A glutamate on one strand of the target, with an aspartate on a loop close by, gave this site its most distinctive feature: a small patch of negative charge. In the starting antibody, a single heavy-chain arginine formed salt bridges with both. The target is a zinc/iron-chelating domain-containing protein from Planctomycetota, and the binder is an antibody Fv. Structures and effects on binding alike were computed; nothing reported here was measured in an experiment.

Target: MTRVLATQLLSPHLAPGRECGSCTACCSVLAIVELQKPQRRACDHLCRSGCGIYAARPASCREFHCLWLRGALDADESLRPDRLGVMFDHFVMAGSEESHLIAFELWPDAFDAPLVQSLLTELTQTRDVHLSYRDGRWSTLQH
Starting antibody: VH: QVQLVESGAEVKKPGSSVKVSCKASGGTFNRLIISWVRQAPGRGLEWMGRFKPRKDTPNYAQNFPGRVTITADKSTSTVYMELRSLTSDDTAVYYCARINGDLGFDVWGQGTMVTVSS VL: AIRMTQSPSTLSASVGDRVTITCRASQTIGFALAWYQQKPGKAPKLLIYDASILRSGVPSRFSGSGSGTEFTLTISSLQPDDFATYYCQQVNRLSPYTFGQGTRLEIK

Modelled complex:
Amino acid sequence: MTRVLATQLLSPHLAPGRECGSCTACCSVLAIVELQKPQRRACDHLCRSGCGIYAARPASCREFHCLWLRGALDADESLRPDRLGVMFDHFVMAGSEESHLIAFELWPDAFDAPLVQSLLTELTQTRDVHLSYRDGRWSTLQH
Amino acid sequence: QVQLVESGAEVKKPGSSVKVSCKASGGTFNRLIISWVRQAPGRGLEWMGRFKPRKDTPNYAQNFPGRVTITADKSTSTVYMELRSLTSDDTAVYYCARINGDLGFDVWGQGTMVTVSS
Amino acid sequence: AIRMTQSPSTLSASVGDRVTITCRASQTIGFALAWYQQKPGKAPKLLIYDASILRSGVPSRFSGSGSGTEFTLTISSLQPDDFATYYCQQVNRLSPYTFGQGTRLEIK
């Protein structure tokens, strides 16, 4: 993920009935400045049952909601990042104010799965979707 | 700062067609997605279809079967909407608007009044 | 297609009032809802996207909430400039895009 994000859309609201459960995808993928955690490194506070400091999470972790948590994807739990192999997020490009998505690959070849390909095709109808691969590569699906 | 400027008002007879233009400026034309929305006097907003210049593809609302054609001219950064077989029920203001992903329709043309009368 | 139903259709209020407009979708749209303000003779103006995010330059007295199928637009202290017609719109990834029928906010 090499593109500078001047604005990231933050929502204080979870969709009704949505919760992380056992999903810790963002804990592995996102950089967390408060914890000095680099991108795509497992958080030091991860344990078997999830986040070991959940009640005391930094603001960055408390305020982040992936597209599934926000209700932008169907309620089907197969779309939760830890079960899909992909975590989606939304951002607005600096300057142009264009709405974009980023998809974080969580497993090897996760973007190749038929369900993920169907979602990517659908989401790319009205905005660019940037693919962040586990190995550091990225590419863009243009709408 | 994308701007959309539409063609001028039109008076048409029933059974004819109208072609409204929407000229875009201030952005990259191939990155736009342009929608057409109409509003009859005193009525609500009705989505008609959209067009993606980069893909040269339209998608149409089902409410206008076979009556709407949306095209573009990339050399002039202009999108056109043609509505055929006009009736008095087609009297409305016709807007073009940019679809900006999850932000919705964030830029609108000024509207084109089309009056259909005998 | 996803139907969007607004209530009330007309709302009379005085300057300084708190007003609430409701929008209901016929099926879940997550947060994919926009609110527009339209004054007579003018194009609609985007106020709120993603159900609750104010567009730059929109006064803070406007707020949006809701997800799934039920959404509200709230104006906390009505100003003279706020008398207009308000539309919700679903912008879900599934076309077509559909608008609510509108709510006309009038001076009492």

Numbering runs sequentially along each chain as shown, so it won't match the usual antibody schemes. The charged pair is Glu98 and Asp128 of the target, and the arginine is heavy-chain Arg31. Below, "the parent" is the best design so far, and each variant was built on it.

The first variant carried light-chain A32W/I53Y, in CDR-L1 and CDR-L2. It was predicted to bind better than the starting antibody and became the parent. Ala32 had no steady contact with the target, whereas Trp32 hydrogen-bonded to the backbone of Ala72 and lay against Ala72, Leu123 and Arg127. Residue 53 had only marginal contacts before and after. The large aromatic ring at 32 probably helped by filling space alanine left empty, but the two mutations were not separated.

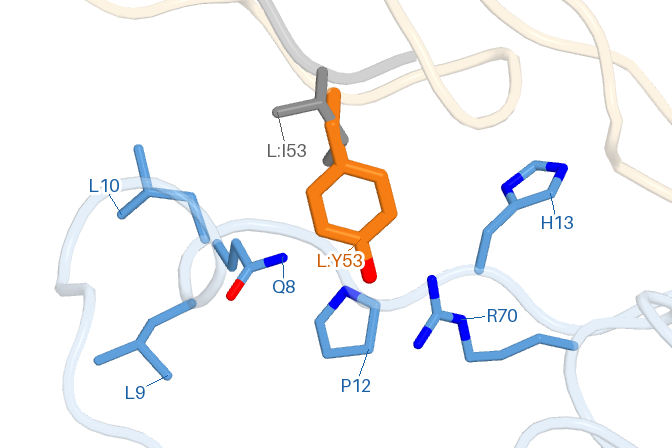
Light-chain I53Y with target residues Gln8, Leu9, Leu10, Pro12, His13 and Arg70; the old side chain is gray, the new one orange and the target's residues blue. Here and below, any dashes link polar atoms that lie close in one sampled model; the text goes by what most predictions agree on, which may be fewer bonds.

Heavy-chain R54F, in CDR-H2, came next. Predicted affinity fell sharply, and the parent stayed. Arg54 had hydrogen-bonded through its side chain to the backbone of target Gln142 and His143, and had also rested against Gln142. The model gave no reliable placement for the variant, so its new contacts can't be read. A likely reason is that phenylalanine is uncharged and its side chain can't form those hydrogen bonds.

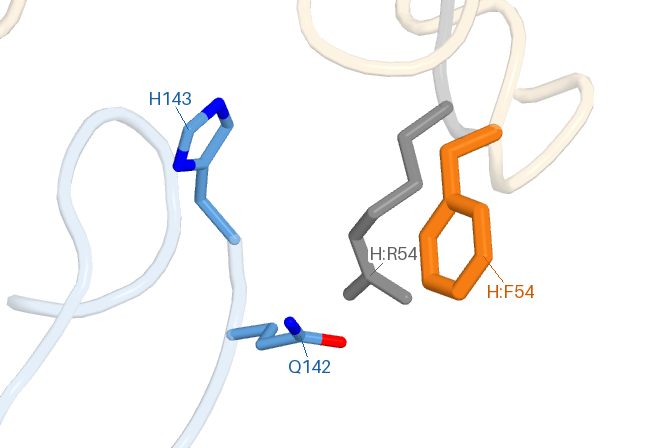
Heavy-chain R54F beside target residues Gln142 and His143.

Light-chain G30I/Y53I put isoleucine at one position in CDR-L1 and one in CDR-L2. Predicted binding was about level with the parent, which was kept. Ile30 gained a firmer contact with target Gly71, while Ile53 kept only a faint touch on Arg70, and light-chain Leu94 lost its contact with Gln125. Small gains and losses may have offset each other, though the pair can't show what either mutation did alone.

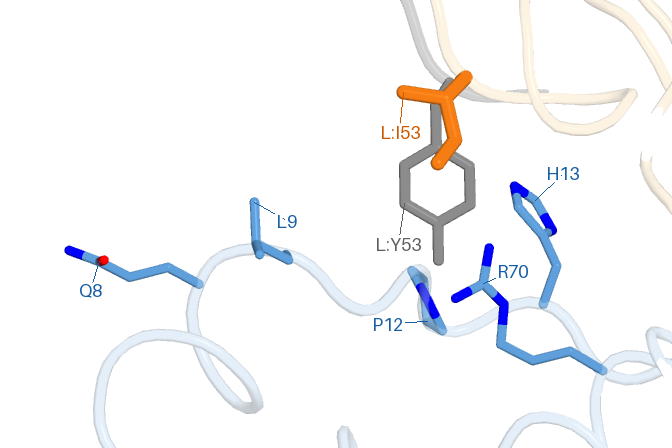
Light-chain Y53I with target residues Gln8, Leu9, Pro12, His13 and Arg70.

Heavy-chain R50L, in CDR-H2, left predicted affinity essentially unchanged, so the parent was not replaced. Arg50 had only grazed target Gln125, and Leu50 had no steady contact at all. Nearby, heavy-chain Lys55 settled against His143. The simplest inference is that the arginine had contributed little here, so little was lost with its charge.

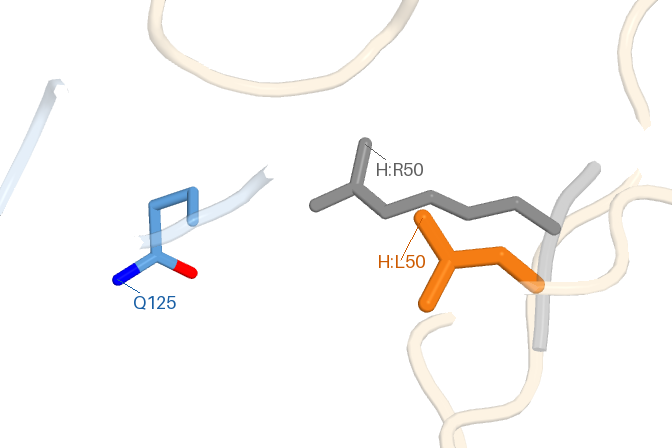
Heavy-chain R50L beside target residue Gln125.

Heavy-chain K52Y/D102H changed CDR-H2 and CDR-H3 together. A large predicted loss followed, and the parent stood. Lys52 had hydrogen-bonded to the backbone of Gln125. Asp102 had formed a salt bridge with target Arg127, touched His90 and made a hydrogen bond to Ser99 through its own backbone. The variant's pose was too uncertain to show what replaced them. Losing the negative charge opposite Arg127 could account for much of this, but the pair alone doesn't say which mutation mattered.

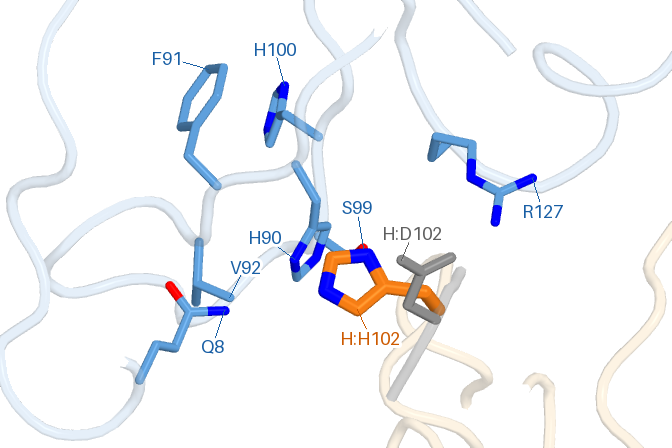
Heavy-chain D102H, with the variant laid onto the parent's pose, and target residues Gln8, His90, Phe91, Val92, Ser99, His100 and Arg127.

Heavy-chain R54Y/L103S altered CDR-H2 and CDR-H3. This variant was predicted to bind far worse than the parent, which was retained. Arg54 had the same contacts with Gln142 and His143 as before, while Leu103 had only light contact with His90, Val92, Glu97 and Ser99. Neither new side chain could be placed with confidence. Tyrosine is polar but lacks arginine's positive charge, which may be part of the reason; the share due to L103S is unknown.

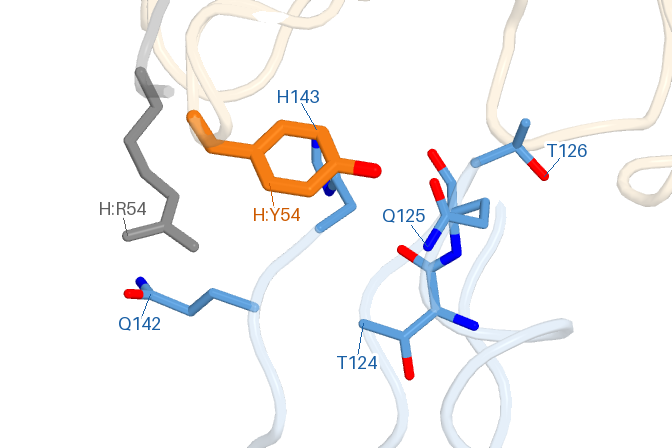
Heavy-chain R54Y, with the variant laid onto the parent's pose, and target residues Thr124, Gln125, Thr126, Gln142 and His143.

Heavy-chain R31K was paired with light-chain Y53M, in CDR-H1 and CDR-L2. Predicted affinity fell, and the parent was kept. Lys31 held its salt bridge with Glu98 but lost the one with Asp128, along with the packing against Glu98. The hydrogen bond from the residue's backbone to His143 survived. Met53 had just a slight contact with Gln8. Lysine keeps the charge, yet here it seemed to serve the acidic pair less fully than arginine; Y53M may also have contributed.

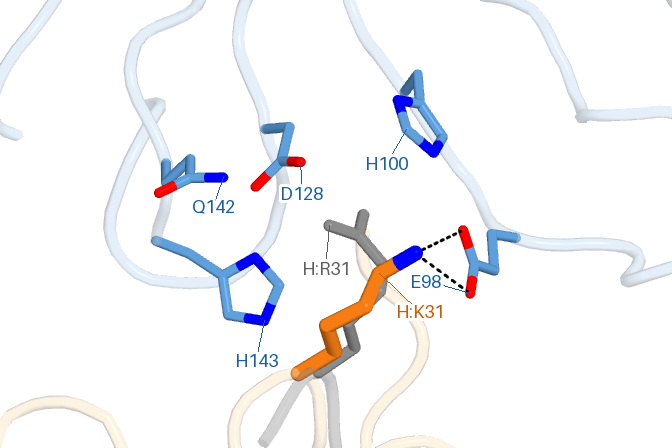
Heavy-chain R31K with target residues Glu98, His100, Asp128, Gln142 and His143.

Heavy-chain R31W/R54I replaced an arginine in CDR-H1 and another in CDR-H2. The result was a large predicted loss, with the parent unchanged. At stake were Arg31's salt bridges with Glu98 and Asp128 and Arg54's hydrogen bonds to the backbone of Gln142 and His143. No dependable pose came out, so the new contacts are unknown. Removing two positive charges near an acidic patch is a plausible cause, but the two can't be weighed separately.

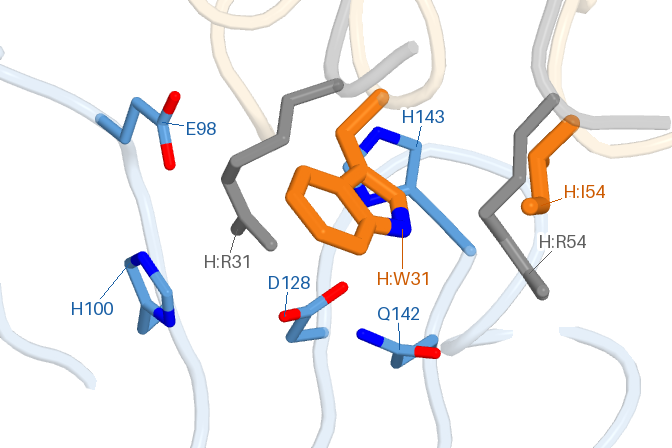
Heavy-chain R31W and R54I, with the variant laid onto the parent's pose, and target residues Glu98, His100, Asp128, Gln142 and His143.

Heavy-chain K55R and light-chain D50N, both in second CDRs, were introduced together. The variant was predicted to bind better and became the new parent. Lys55 had made only weak contact with Gln142 and His143, while Arg55 hydrogen-bonded through its side chain to the backbone of both. On the light chain, Asp50 gave up a salt bridge with target Arg70, and Asn50 barely reached that residue. The added hydrogen bonds may have outweighed the lost salt bridge, though the pair doesn't prove it.

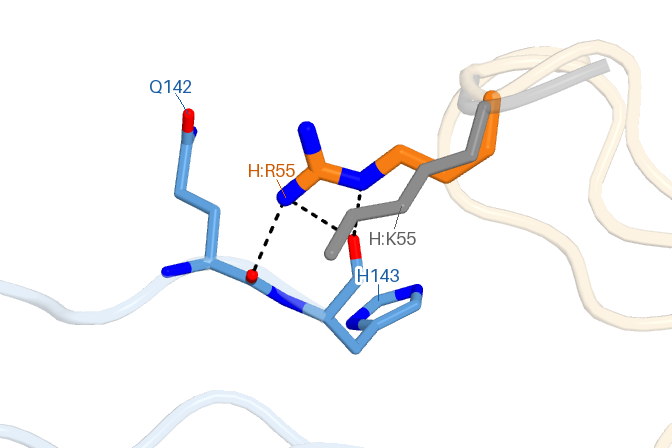
Heavy-chain K55R with target residues Gln142 and His143.

Heavy-chain I33L and light-chain Y53I, in CDR-H1 and CDR-L2, gave a predicted loss, so the parent held. Leu33 still packed against Thr126 but no longer against His143. In this parent, Tyr53 had lain against Leu9 and Arg70 and hydrogen-bonded to Arg70; Ile53 had only slight contact with Leu9 and Leu10. Heavy-chain Lys52 gained contacts with Gln125, which evidently didn't compensate. Isoleucine can't replace tyrosine's side-chain hydrogen bond, a possible reason, but I33L is not excluded.

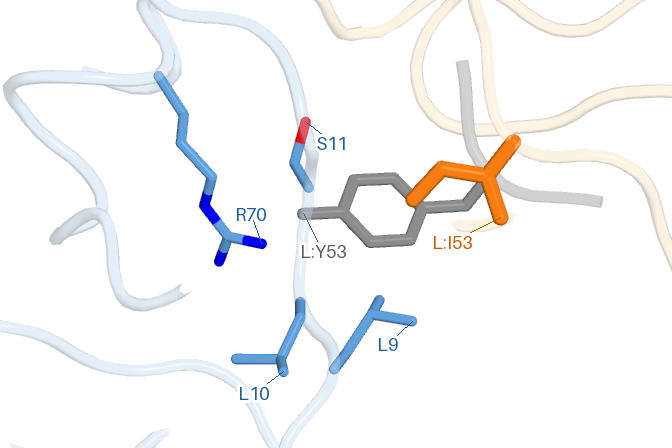
Light-chain Y53I with target residues Leu9, Leu10, Ser11 and Arg70.

Light-chain N50L/Y53W changed two CDR-L2 positions. It was predicted to bind much worse, and the parent remained. Asn50 had scarcely touched Arg70, whereas Tyr53 had packed on Leu9 and Arg70 and hydrogen-bonded to the latter. With no trustworthy placement for either new side chain, the contacts don't explain the size of the drop, nor which mutation caused it.

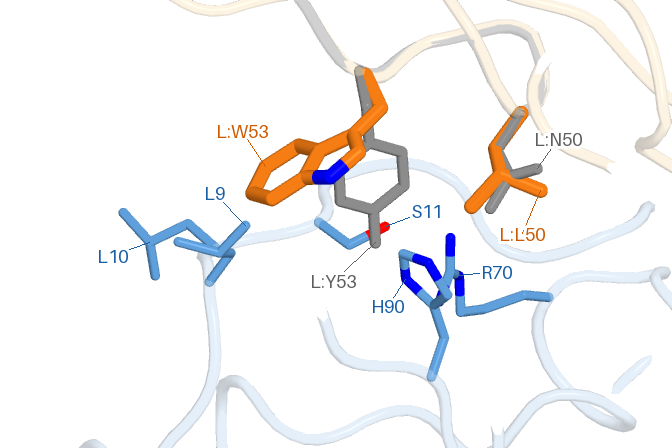
Light-chain Y53W and N50L, with the variant laid onto the parent's pose, and target residues Leu9, Leu10, Ser11, Arg70 and His90.

Heavy-chain R55P, in CDR-H2, was tested alone. It brought a predicted loss, and the parent was kept. Arg55's hydrogen bonds to the backbone of Gln142 and His143 disappeared, and Pro55 had no steady contact. Heavy-chain Arg31 and Asn100 also lost their packing on Glu98, although Asp102 and Leu103 gained contacts with Ser99. Proline's nonpolar side chain can't form the hydrogen bonds arginine did, which probably explains at least part of the loss.

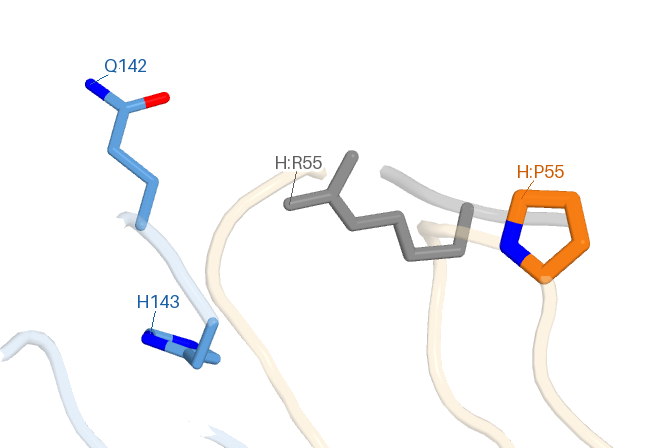
Heavy-chain R55P with target residues Gln142 and His143.

Heavy-chain D102H, in CDR-H3, was this time made on its own. Predicted affinity dropped steeply, and the parent stayed in place. Asp102 had paired with Arg127 in a salt bridge, packed on His90 and hydrogen-bonded through its backbone to Ser99. The new pose was again unreliable. Histidine has no negative charge to offer Arg127, the likeliest reason. This mutation alone was therefore enough for a large predicted loss, whatever K52Y had added earlier.

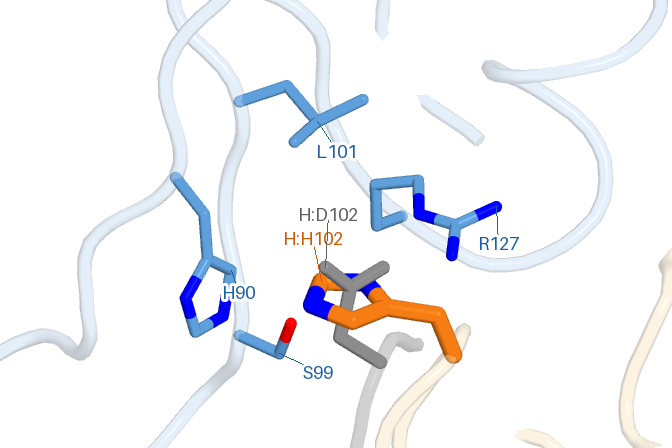
Heavy-chain D102H, with the variant laid onto the parent's pose, and target residues His90, Ser99, Leu101 and Arg127.

Light-chain F31N, in CDR-L1, was also a single mutation. It gave a predicted gain and was carried forward as the parent. Phe31 had packed on Arg70 and Ala72, with a backbone-to-backbone hydrogen bond to Gly71. Asn31 kept that bond, added a side-chain hydrogen bond to the backbone of Arg70, and packed on Gly71 and Ala72. Light-chain Ser52 also gained a hydrogen bond to the backbone of Pro12. A small polar side chain probably suited this exposed backbone better than a greasy ring.

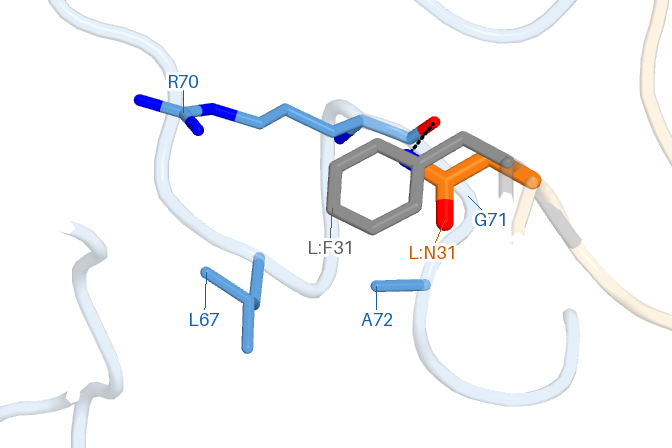
Light-chain F31N with target residues Leu67, Arg70, Gly71 and Ala72.

That last variant was the best overall, with a large predicted gain over the starting antibody. It carried heavy-chain K55R and light-chain F31N/A32W/D50N/I53Y.

Best design: VH: QVQLVESGAEVKKPGSSVKVSCKASGGTFNRLIISWVRQAPGRGLEWMGRFKPRRDTPNYAQNFPGRVTITADKSTSTVYMELRSLTSDDTAVYYCARINGDLGFDVWGQGTMVTVSS VL: AIRMTQSPSTLSASVGDRVTITCRASQTIGNWLAWYQQKPGKAPKLLIYNASYLRSGVPSRFSGSGSGTEFTLTISSLQPDDFATYYCQQVNRLSPYTFGQGTRLEIK

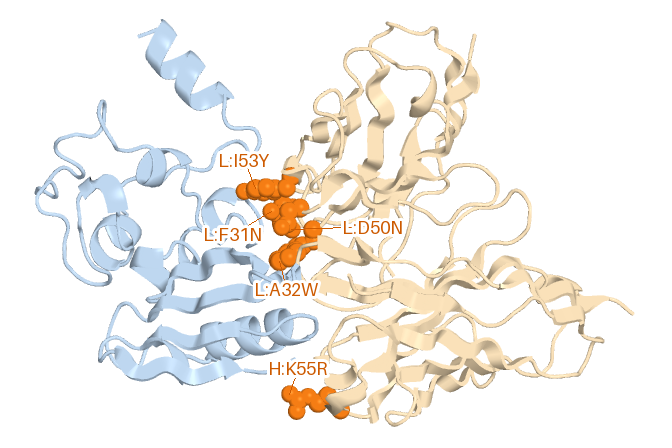
The whole final complex, with the target pale blue, the binder pale orange and the side chains that differ from the start shown as orange spheres.

So what does this target want from a binder? On the heavy chain, the predictions favor arginine at 31, where it can serve both Glu98 and Asp128; lysine and tryptophan each came with a predicted loss, but always beside another mutation. They favor arginine at 54 more firmly: phenylalanine alone cost a lot, and tyrosine and isoleucine fared no better in pairs. At 55, an arginine that can hydrogen-bond to the backbone of Gln142 and His143 looks useful, and proline is best avoided. Position 102 calls for aspartate facing Arg127, and histidine there should be avoided. Position 50 seems tolerant, since leucine changed nothing noticeable.

On the light chain, asparagine at 31 has the clearest support, as it was tested alone. Tryptophan at 32 and tyrosine at 53 make sensible contacts in the best design, but they arrived together, and isoleucine at 53 was neutral in one pair and part of a predicted loss in another. Asparagine at 50 was acceptable alongside K55R, while leucine there, combined with tryptophan at 53, came with a large predicted loss. Heavy-chain Asn100, which hydrogen-bonds to the backbone of Glu97 and Ser99, and light-chain Arg93, which forms a salt bridge with Glu122, also look worth keeping, though neither was ever varied. Overall, the predictions favor matching charge to charge and giving exposed target backbone a polar partner.